The target is a SixA phosphatase family protein from Ferrimicrobium.

Target sequence: MAIIVLRHAKARASAGSGGDLDRVLDPVGIQQAKTVAQVIGHLAIDTSRLRVLVSPALRCQNTVAPLVSRFSVEPLVDKRLLEYASDSELLELVSLARSASGTWVICGHGPSLLRLVRLLVREQGAMVADRELSLGVAAFLYLEFWAVSGRPLSLLARYAPPRYQGTVLIG

Starting minibinder sequence: HEEEEEEEEALAKLEAVVIEISDDGRLVIRFNSPKFVLEFFFYLSRKPSRKERRRWLREFLRRVLRFVRRIFKEMEEEERR

Co-folded model of the target and the binder:
């Protein structure tokens, strides 16, 4: 079972005549979304079972658009991924993700996505250190859980887009 | 031989590789480049034996390096377009 938690890419500061949910990606965000799709494509082992769940916000839908196109999948828009989702709503999404085989990509907003990841780790009983859980704009956390001969294993892959050089490499 | 050479070429493209193996079964592999930061954290449910650690490290390094090489190759091709 594999789950990807993706924070939307860089967006314009306003939607012009529209509301906040109508804010779209800026040119940097468009390139970030393309790069994210490339990297996710290499992480997902079984792309025939790739599923995408995305916040109604246009910036989130735009972020997954290159991935949706790359793998010819139908994204599911879910209001439980909006910025102020309750823990109860997030637990429903965790249950959904845990009940299906294959790979989920869940795209939304930073703080609620980190809460979702913490709930997922807790429900899995997994040994993932909280200090490794960080999620910047256009970044993602890839979590994979499996067992070998009854021995649980966990993988966390943490991706961040290019923004800084050398000194950030140390973490 | 050919796979080893491809893996060595992929490593030469990375700016830094940090590998940490702890006694509690935590393995951390960090690959950094000007294009992105990609970090792998591997967790075991219990402390592995010495033989298990060597087998898993070899298996994970091979998989992670092959994976990172494919990402760099695709990103280089995208830049040339």
């Amino acid at each position: 079972m594999a789950i990807i938690v993706l924070r939307h890419a860089k967006a314009r500061a306003s939607a012009g005549s529209g509301g906040d949910l109508d804010r779209v990606l800026d040119p940097v965000g468009i390139q970030q979304a393309k790069t994210v799709a490339q990297v996710i494509g290499h992480l997902a082992i079984d792309t025939s079972r790739l599923r995408v769940l995305v916040s109604p916000a246009l910036r989130c839908q735009n972020t997954v658009a290159p991935l949706v196109s790359r793998f010819s999948v139908e994204p599911l828009v879910d209001k439980r991924l909006l910025e102020y989702a309750s823990d109860s709503e997030l637990l429903e999404l965790v249950s959904l993700a845990r009940s299906a085989s294959g790979t989920w990509v869940i795209c939304g907003h930073g703080p609620s996505l980190l809460r979702l990841v913490r709930l997922l780790v807790r429900e899995q009983g997994a040994m993932v250190a909280d200090r490794e859980l960080s999620l910047g704009v256009a970044a993602f956390l890839y979590l994979e859980f499996w067992a070998v001969s009854g021995r649980p294993l966990s993988l966390l892959a943490r991706y961040a887009p290019p923004r800084y050089q050398g000194t950030v490499l140390i973490g | 031989h050919e796979e080893e050479e491809e893996e060595e070429e992929a490593l030469a493209k990375l700016e830094a590789v940090v590998i940490e193996i702890s006694d509690d079964g935590r393995l951390v592999i960090r690959f950094n480049s000007p294009k992105f930061v990609l970090e792998f954290f591997f967790y075991l449910s219990r402390k592995p034996s010495r033989k298990e650690r060597r087998r898993w490290l070899r298996e994970f390094l091979r998989r992670v390096l092959r994976f990172v090489r494919r990402i760099f190759k695709e990103m280089e091709e995208e830049e040339r377009r």

All structures and binding effects here are model predictions, so experiments might show something different.

## Mutant 1: position 41

The first mutation is F to R at position 41, in the binder's third strand. F41 packs against target E132, L156 and R158, and its backbone hydrogen-bonds to L156. Incorporating it is predicted to reduce affinity.

R41 keeps the backbone bond and forms a salt bridge with E132, but stops packing on L156 and R158. The bridge probably cannot repay the lost packing and the like charge beside R158. The starting sequence remains the working design.

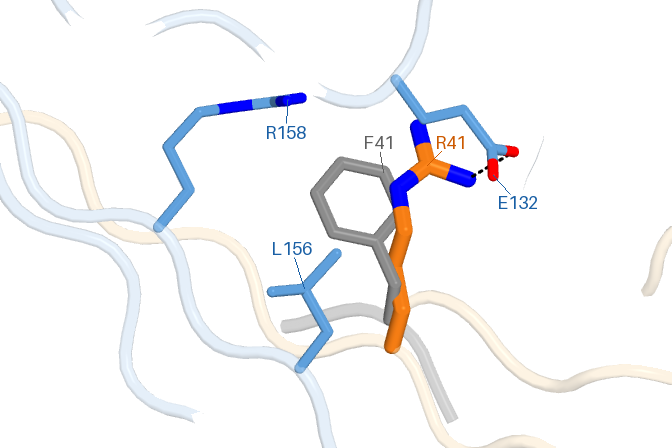
F to R at position 41 with target E132, L156 and R158; close-ups show the old side chain in gray, the new in orange and target residues in blue. Throughout, dashed lines are the polar contacts of just the one model drawn; some don't hold up in repeat predictions, and the text doesn't count them.

## Mutant 2: position 39

Further back along the strand is E to R at position 39. E39 meets target R158 through packing, a backbone hydrogen bond and a salt bridge. Here the mutation lowers predicted binding.

The mutant cannot be placed reliably on the target. Turning an attraction to R158 into a repulsion is the likely cause, and E39 stays.

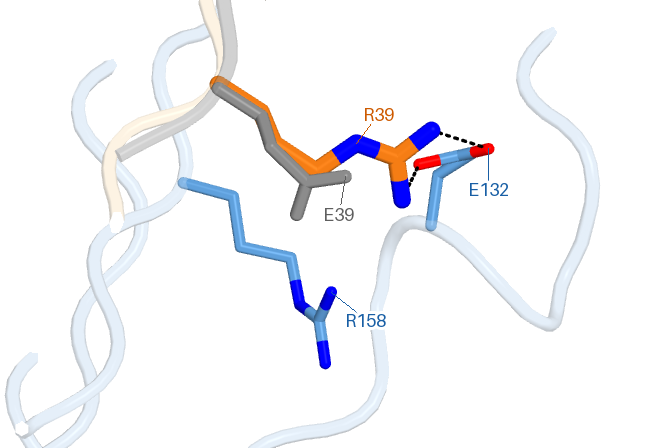
E to R at position 39 with target E132 and R158.

## Mutant 3: position 42

This mutant carries F to T at position 42, where the binder's ring rests on target W146. The mutation appears highly detrimental to predicted binding.

No dependable binding pose emerges. Small, polar threonine may leave a gap where an aromatic ring supported the interface or the binder's own fold. F42 is retained.

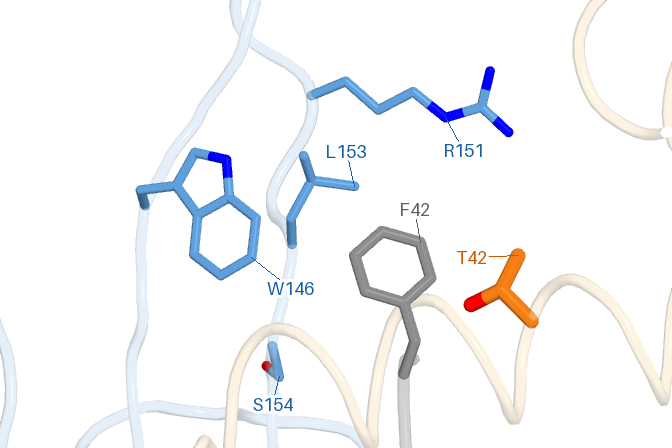
F to T at position 42, laid onto the earlier design's pose, with target W146, R151, L153 and S154.

## Mutant 4: position 63

In the binder's second helix, R63 has no consistent contact with the target. The binder is modified through R to F at position 63, and its predicted affinity holds steady.

F63 finds no lasting partner either, suggesting that a hydrophobic ring gains nothing just by lying near the target. The working design keeps R63.

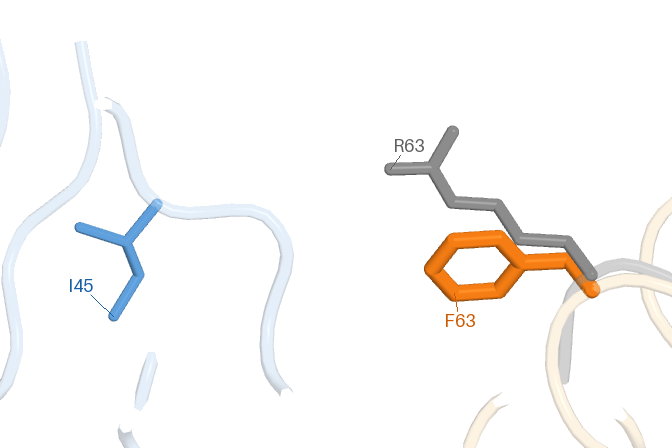
R to F at position 63 with target I45.

## Mutant 5: position 35

The mutation K to Q at position 35 affects a binder loop residue that only grazes target P161 and P162. This mutant's predicted engagement with the target likely remains steady.

Q35 brushes the same prolines, so the charge at this edge seems unimportant. The mutation is not carried forward.

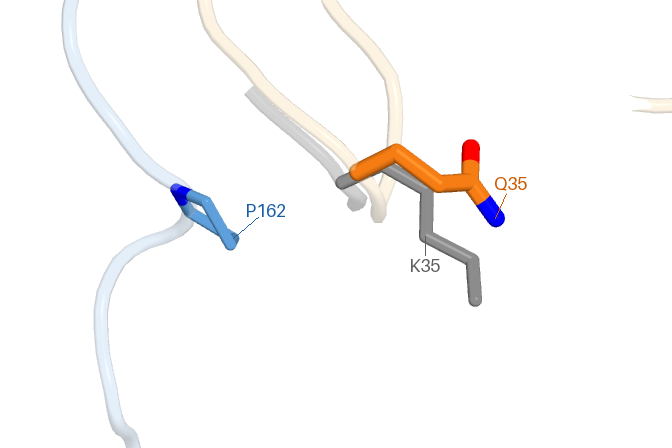
K to Q at position 35 with target P162.

## Mutant 6: positions 36, 47 and 67

This mutant combines F to L at position 36, K to R at position 47 and F to N at position 67. F36 packs on target P162, the K47 backbone hydrogen-bonds to target R151, and F67 lies against H42 and L43 of a target helix. Incorporating all three is predicted to reduce affinity sharply.

The pose becomes uncertain. Polar asparagine seems a poor replacement for a ring facing leucine, but the blame cannot be apportioned. All three are discarded.

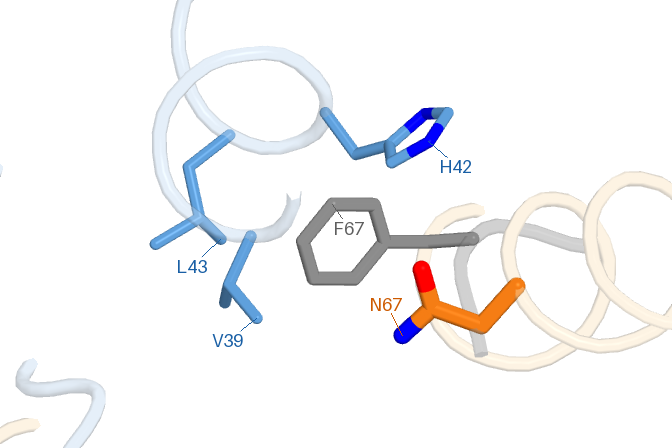
F to N at position 67, laid onto the earlier design's pose, with target V39, H42 and L43.

## Mutant 7: positions 35, 41 and 43

Now K to Q at position 35 joins F to S at position 41 and Y to F at position 43. K35 skims the target's prolines and F41 covers E132, L156 and R158. Y43 packs on target M127, V128, A129 and S154, hydrogen-bonds to E132 and the A129 backbone, and pairs with the S154 backbone. Here the combination lowers predicted binding.

The mutant has no well-defined placement. Since Q35 alone is neutral, suspicion falls on the missing ring at 41, the missing hydroxyl at 43, or both. The working design is unchanged.

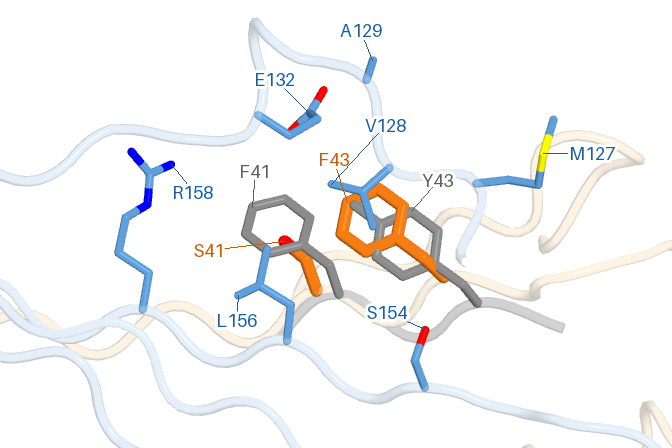
Y to F at position 43 and F to S at position 41 with target M127, V128, A129, E132, S154, L156 and R158.

## Mutant 8: position 71

The binder's second helix receives I to K at position 71, where isoleucine packs on target V39 and H42. The mutation appears strongly detrimental to predicted binding.

The binder's location is again unresolved. A long, charged side chain probably fits badly against this largely nonpolar patch, so I71 stays.

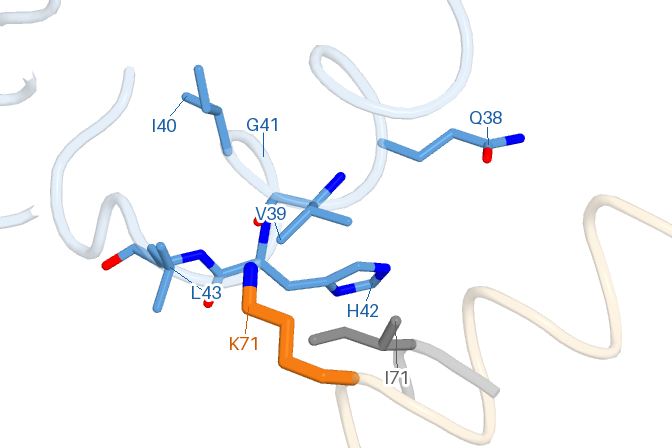
I to K at position 71, laid onto the earlier design's pose, with target Q38, V39, I40, G41, H42 and L43.

## Mutant 9: position 37

Binder V37 forms a backbone hydrogen bond with target A160. Through V to T at position 37, the binder's predicted affinity rises.

T37 keeps that bond. Elsewhere, binder W56 gains packing on target V148, while binder Y43 loses its bond to target A129. Threonine suits a strand, as valine does, and is more polar, but the contacts do not clearly explain the gain. T37 enters the working design.

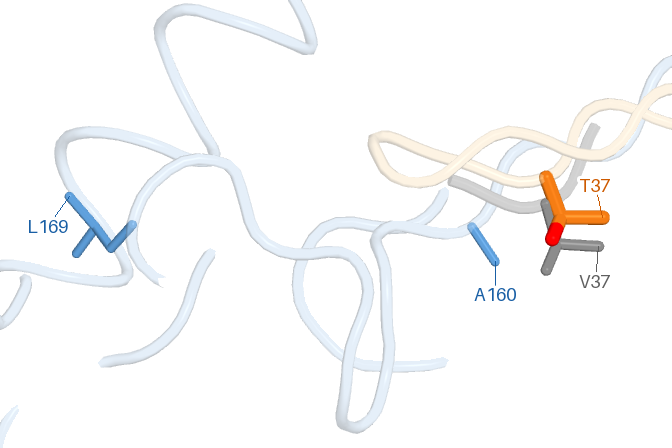
V to T at position 37 with target A160 and L169.

## Mutant 10: position 43

This time Y to F at position 43 comes alone. Y43 packs on target M127, V128, A129 and S154, hydrogen-bonds to E132 and pairs with the S154 backbone. The mutant's predicted engagement with the target likely fades, and by a wide margin.

F43 preserves the backbone pairing, but loses the E132 bond and packs only on V128 and L156. As the residues differ by just a hydroxyl, that group probably anchors the ring in place. Y43 is kept.

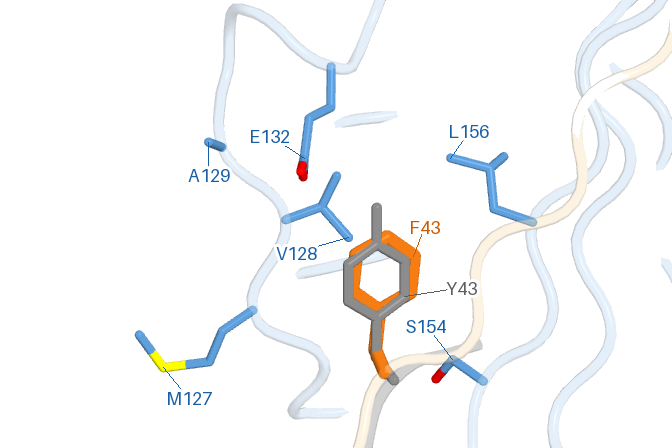
Y to F at position 43 with target M127, V128, A129, E132, S154 and L156.

## Mutant 11: position 26

The binder's second strand takes R to Y at position 26. R26 forms a salt bridge with target E132, although it also lies near positively charged target R131. Incorporating tyrosine is predicted to reduce affinity.

Y26 hardly reaches either residue. The salt bridge seems worth more than relief from the repulsion, and R26 remains.

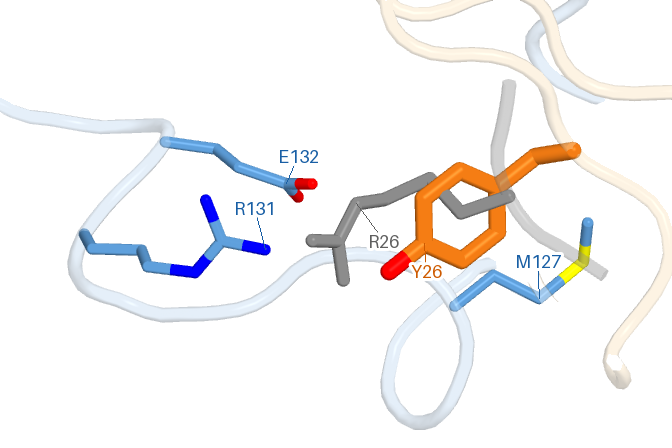
R to Y at position 26 with target M127, R131 and E132.

## Mutant 12: position 48

The loop after the binder's third strand carries P to F at position 48. The proline makes only glancing contact with target R151. Here the mutation raises predicted binding.

F48 packs on target V148, R151 and L153. Binder S45 and K47 also settle against R151, while binder R46 loses both its backbone bond to R151 and its like-charge proximity. The larger ring probably covers nonpolar surface that proline cannot reach. F48 joins T37 in the working design.

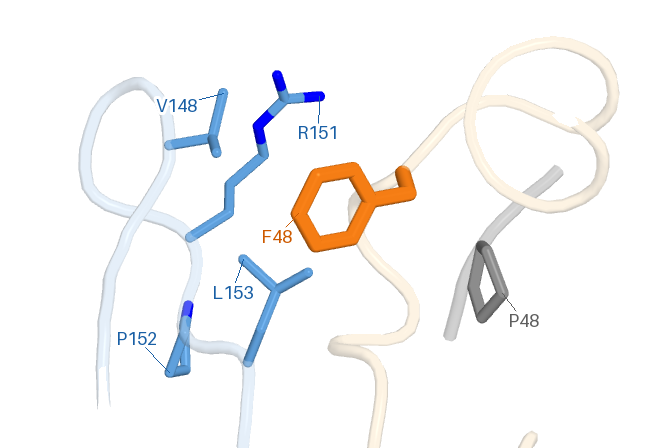
P to F at position 48, with the old binder laid onto the new pose, and target V148, R151, P152 and L153.

## Mutant 13: positions 32, 41 and 43

This mutant has N to R at position 32, F to S at position 41 and Y to F at position 43. N32 has no regular target partner, F41 packs on target E132, L156 and R158, and Y43 packs on target M127, V128 and S154 while bonding to E132. The set appears severely detrimental to predicted binding.

R32 stays uninvolved, and both strand residues keep their backbone bonds. However, S41 loses its packing, and F43 packs only on M127, without the E132 bond. Backbone pairing alone seems insufficient, and F43 could account for much of the loss, given mutant 10. None is adopted.

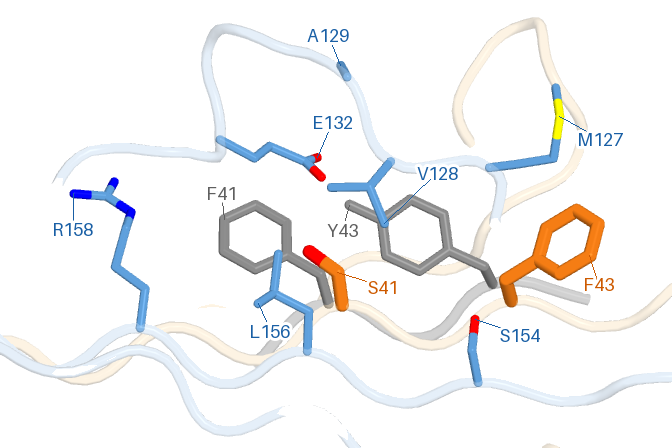
Y to F at position 43 and F to S at position 41 with target M127, V128, A129, E132, S154, L156 and R158.

## Mutant 14: position 52

In the second helix, binder E52 forms a salt bridge with target R151. With E to D at position 52, predicted affinity holds steady.

D52 makes the same bridge, suggesting that either acid can reach this flexible arginine. The working design keeps E52.

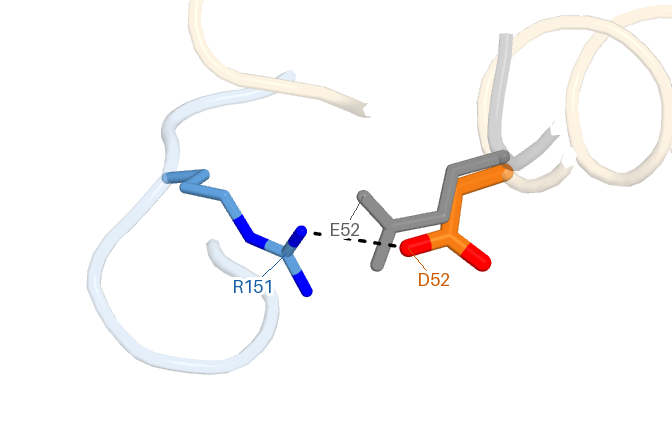
E to D at position 52 with target R151.

## Mutant 15: positions 42, 71 and 75

The mutations are F to W at position 42, I to N at position 71 and M to K at position 75. F42 now packs on target W146, L153 and L155, I71 rests on target V39 and H42, and M75 skims target T35, Q38 and V39. This mutant's predicted engagement with the target likely remains steady.

The pose shifts: W42 and K75 make no sustained contact, and N71 only brushes H42. Binder D24 gains a salt bridge with target R131, and binder L38 and F40 find new packing, which may offset the losses. Positions 42 and 71 thus allow some change, at least in this combination. The mutations are not kept.

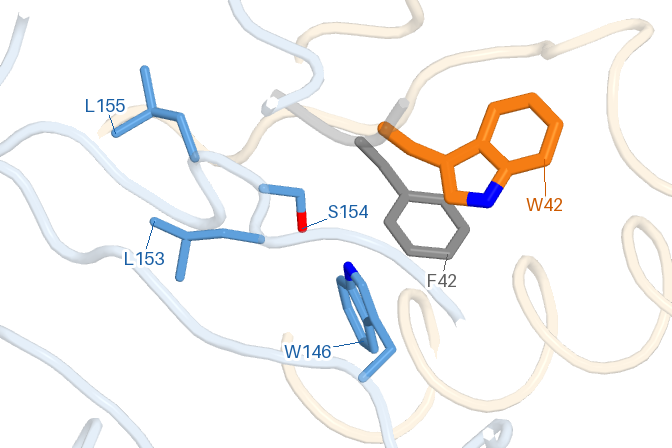
F to W at position 42 with target W146, L153, S154 and L155.

## Mutant 16: positions 9, 39 and 70

This mutant brings together E to R at position 9, E to D at position 39 and R to G at position 70. E9 has no stable target contact, E39 packs, pairs and forms a salt bridge with target R158, and binder R70 packs on target H42. Incorporating the three is predicted to boost affinity.

R9 remains uninvolved. D39 loses the packing but keeps the backbone bond and salt bridge, and the G70 backbone hydrogen-bonds to H42. Binder R63 gains a bond to the target L43 backbone, and binder L38 packs on target A157. Removing arginine's bulk may let the helix sit closer, though no single mutation can be credited. All three are carried forward.

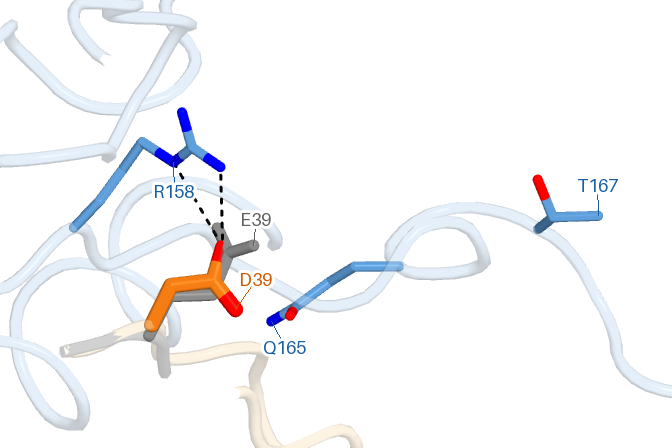
E to D at position 39 with target R158, Q165 and T167.

## What the target wants

Mutant 16 is the best design overall, carrying R9, T37, D39, F48 and G70. Its modelled interface is confident, and its predicted binding is far better than that of the start.

Final sequence: HEEEEEEERALAKLEAVVIEISDDGRLVIRFNSPKFTLDFFFYLSRKFSRKERRRWLREFLRRVLRFVRGIFKEMEEEERR

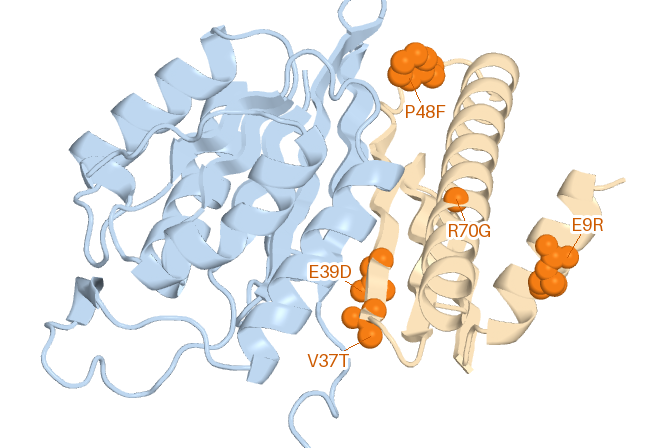
The whole final complex, with the target in pale blue, the binder in pale orange and side chains that differ from the start as orange spheres.

The predictions favor a binder strand whose positions 37, 39, 41 and 43 pair with the backbone of target A160, R158, L156 and S154. Along it, they favor threonine at 37, an acid at 39, phenylalanine at 41, an aromatic ring at 42, and tyrosine at 43 to reach target E132. Binder R26 supplies another partner for E132. Beyond the strand, a ring at 48 covers target V148, R151 and L153, and either acid at 52 pairs with R151.

On the second helix, binder F67 and I71 pack against the target helix around V39 and H42. Glycine at 70 is supported only in combination. Binder R63, initially idle, ends up bonding with target Y142 and E144.

The predictions argue against arginine at 39 or 41 beside target R158, threonine at 42, lysine at 71, and giving up either the salt bridge at 26 or the hydroxyl at 43.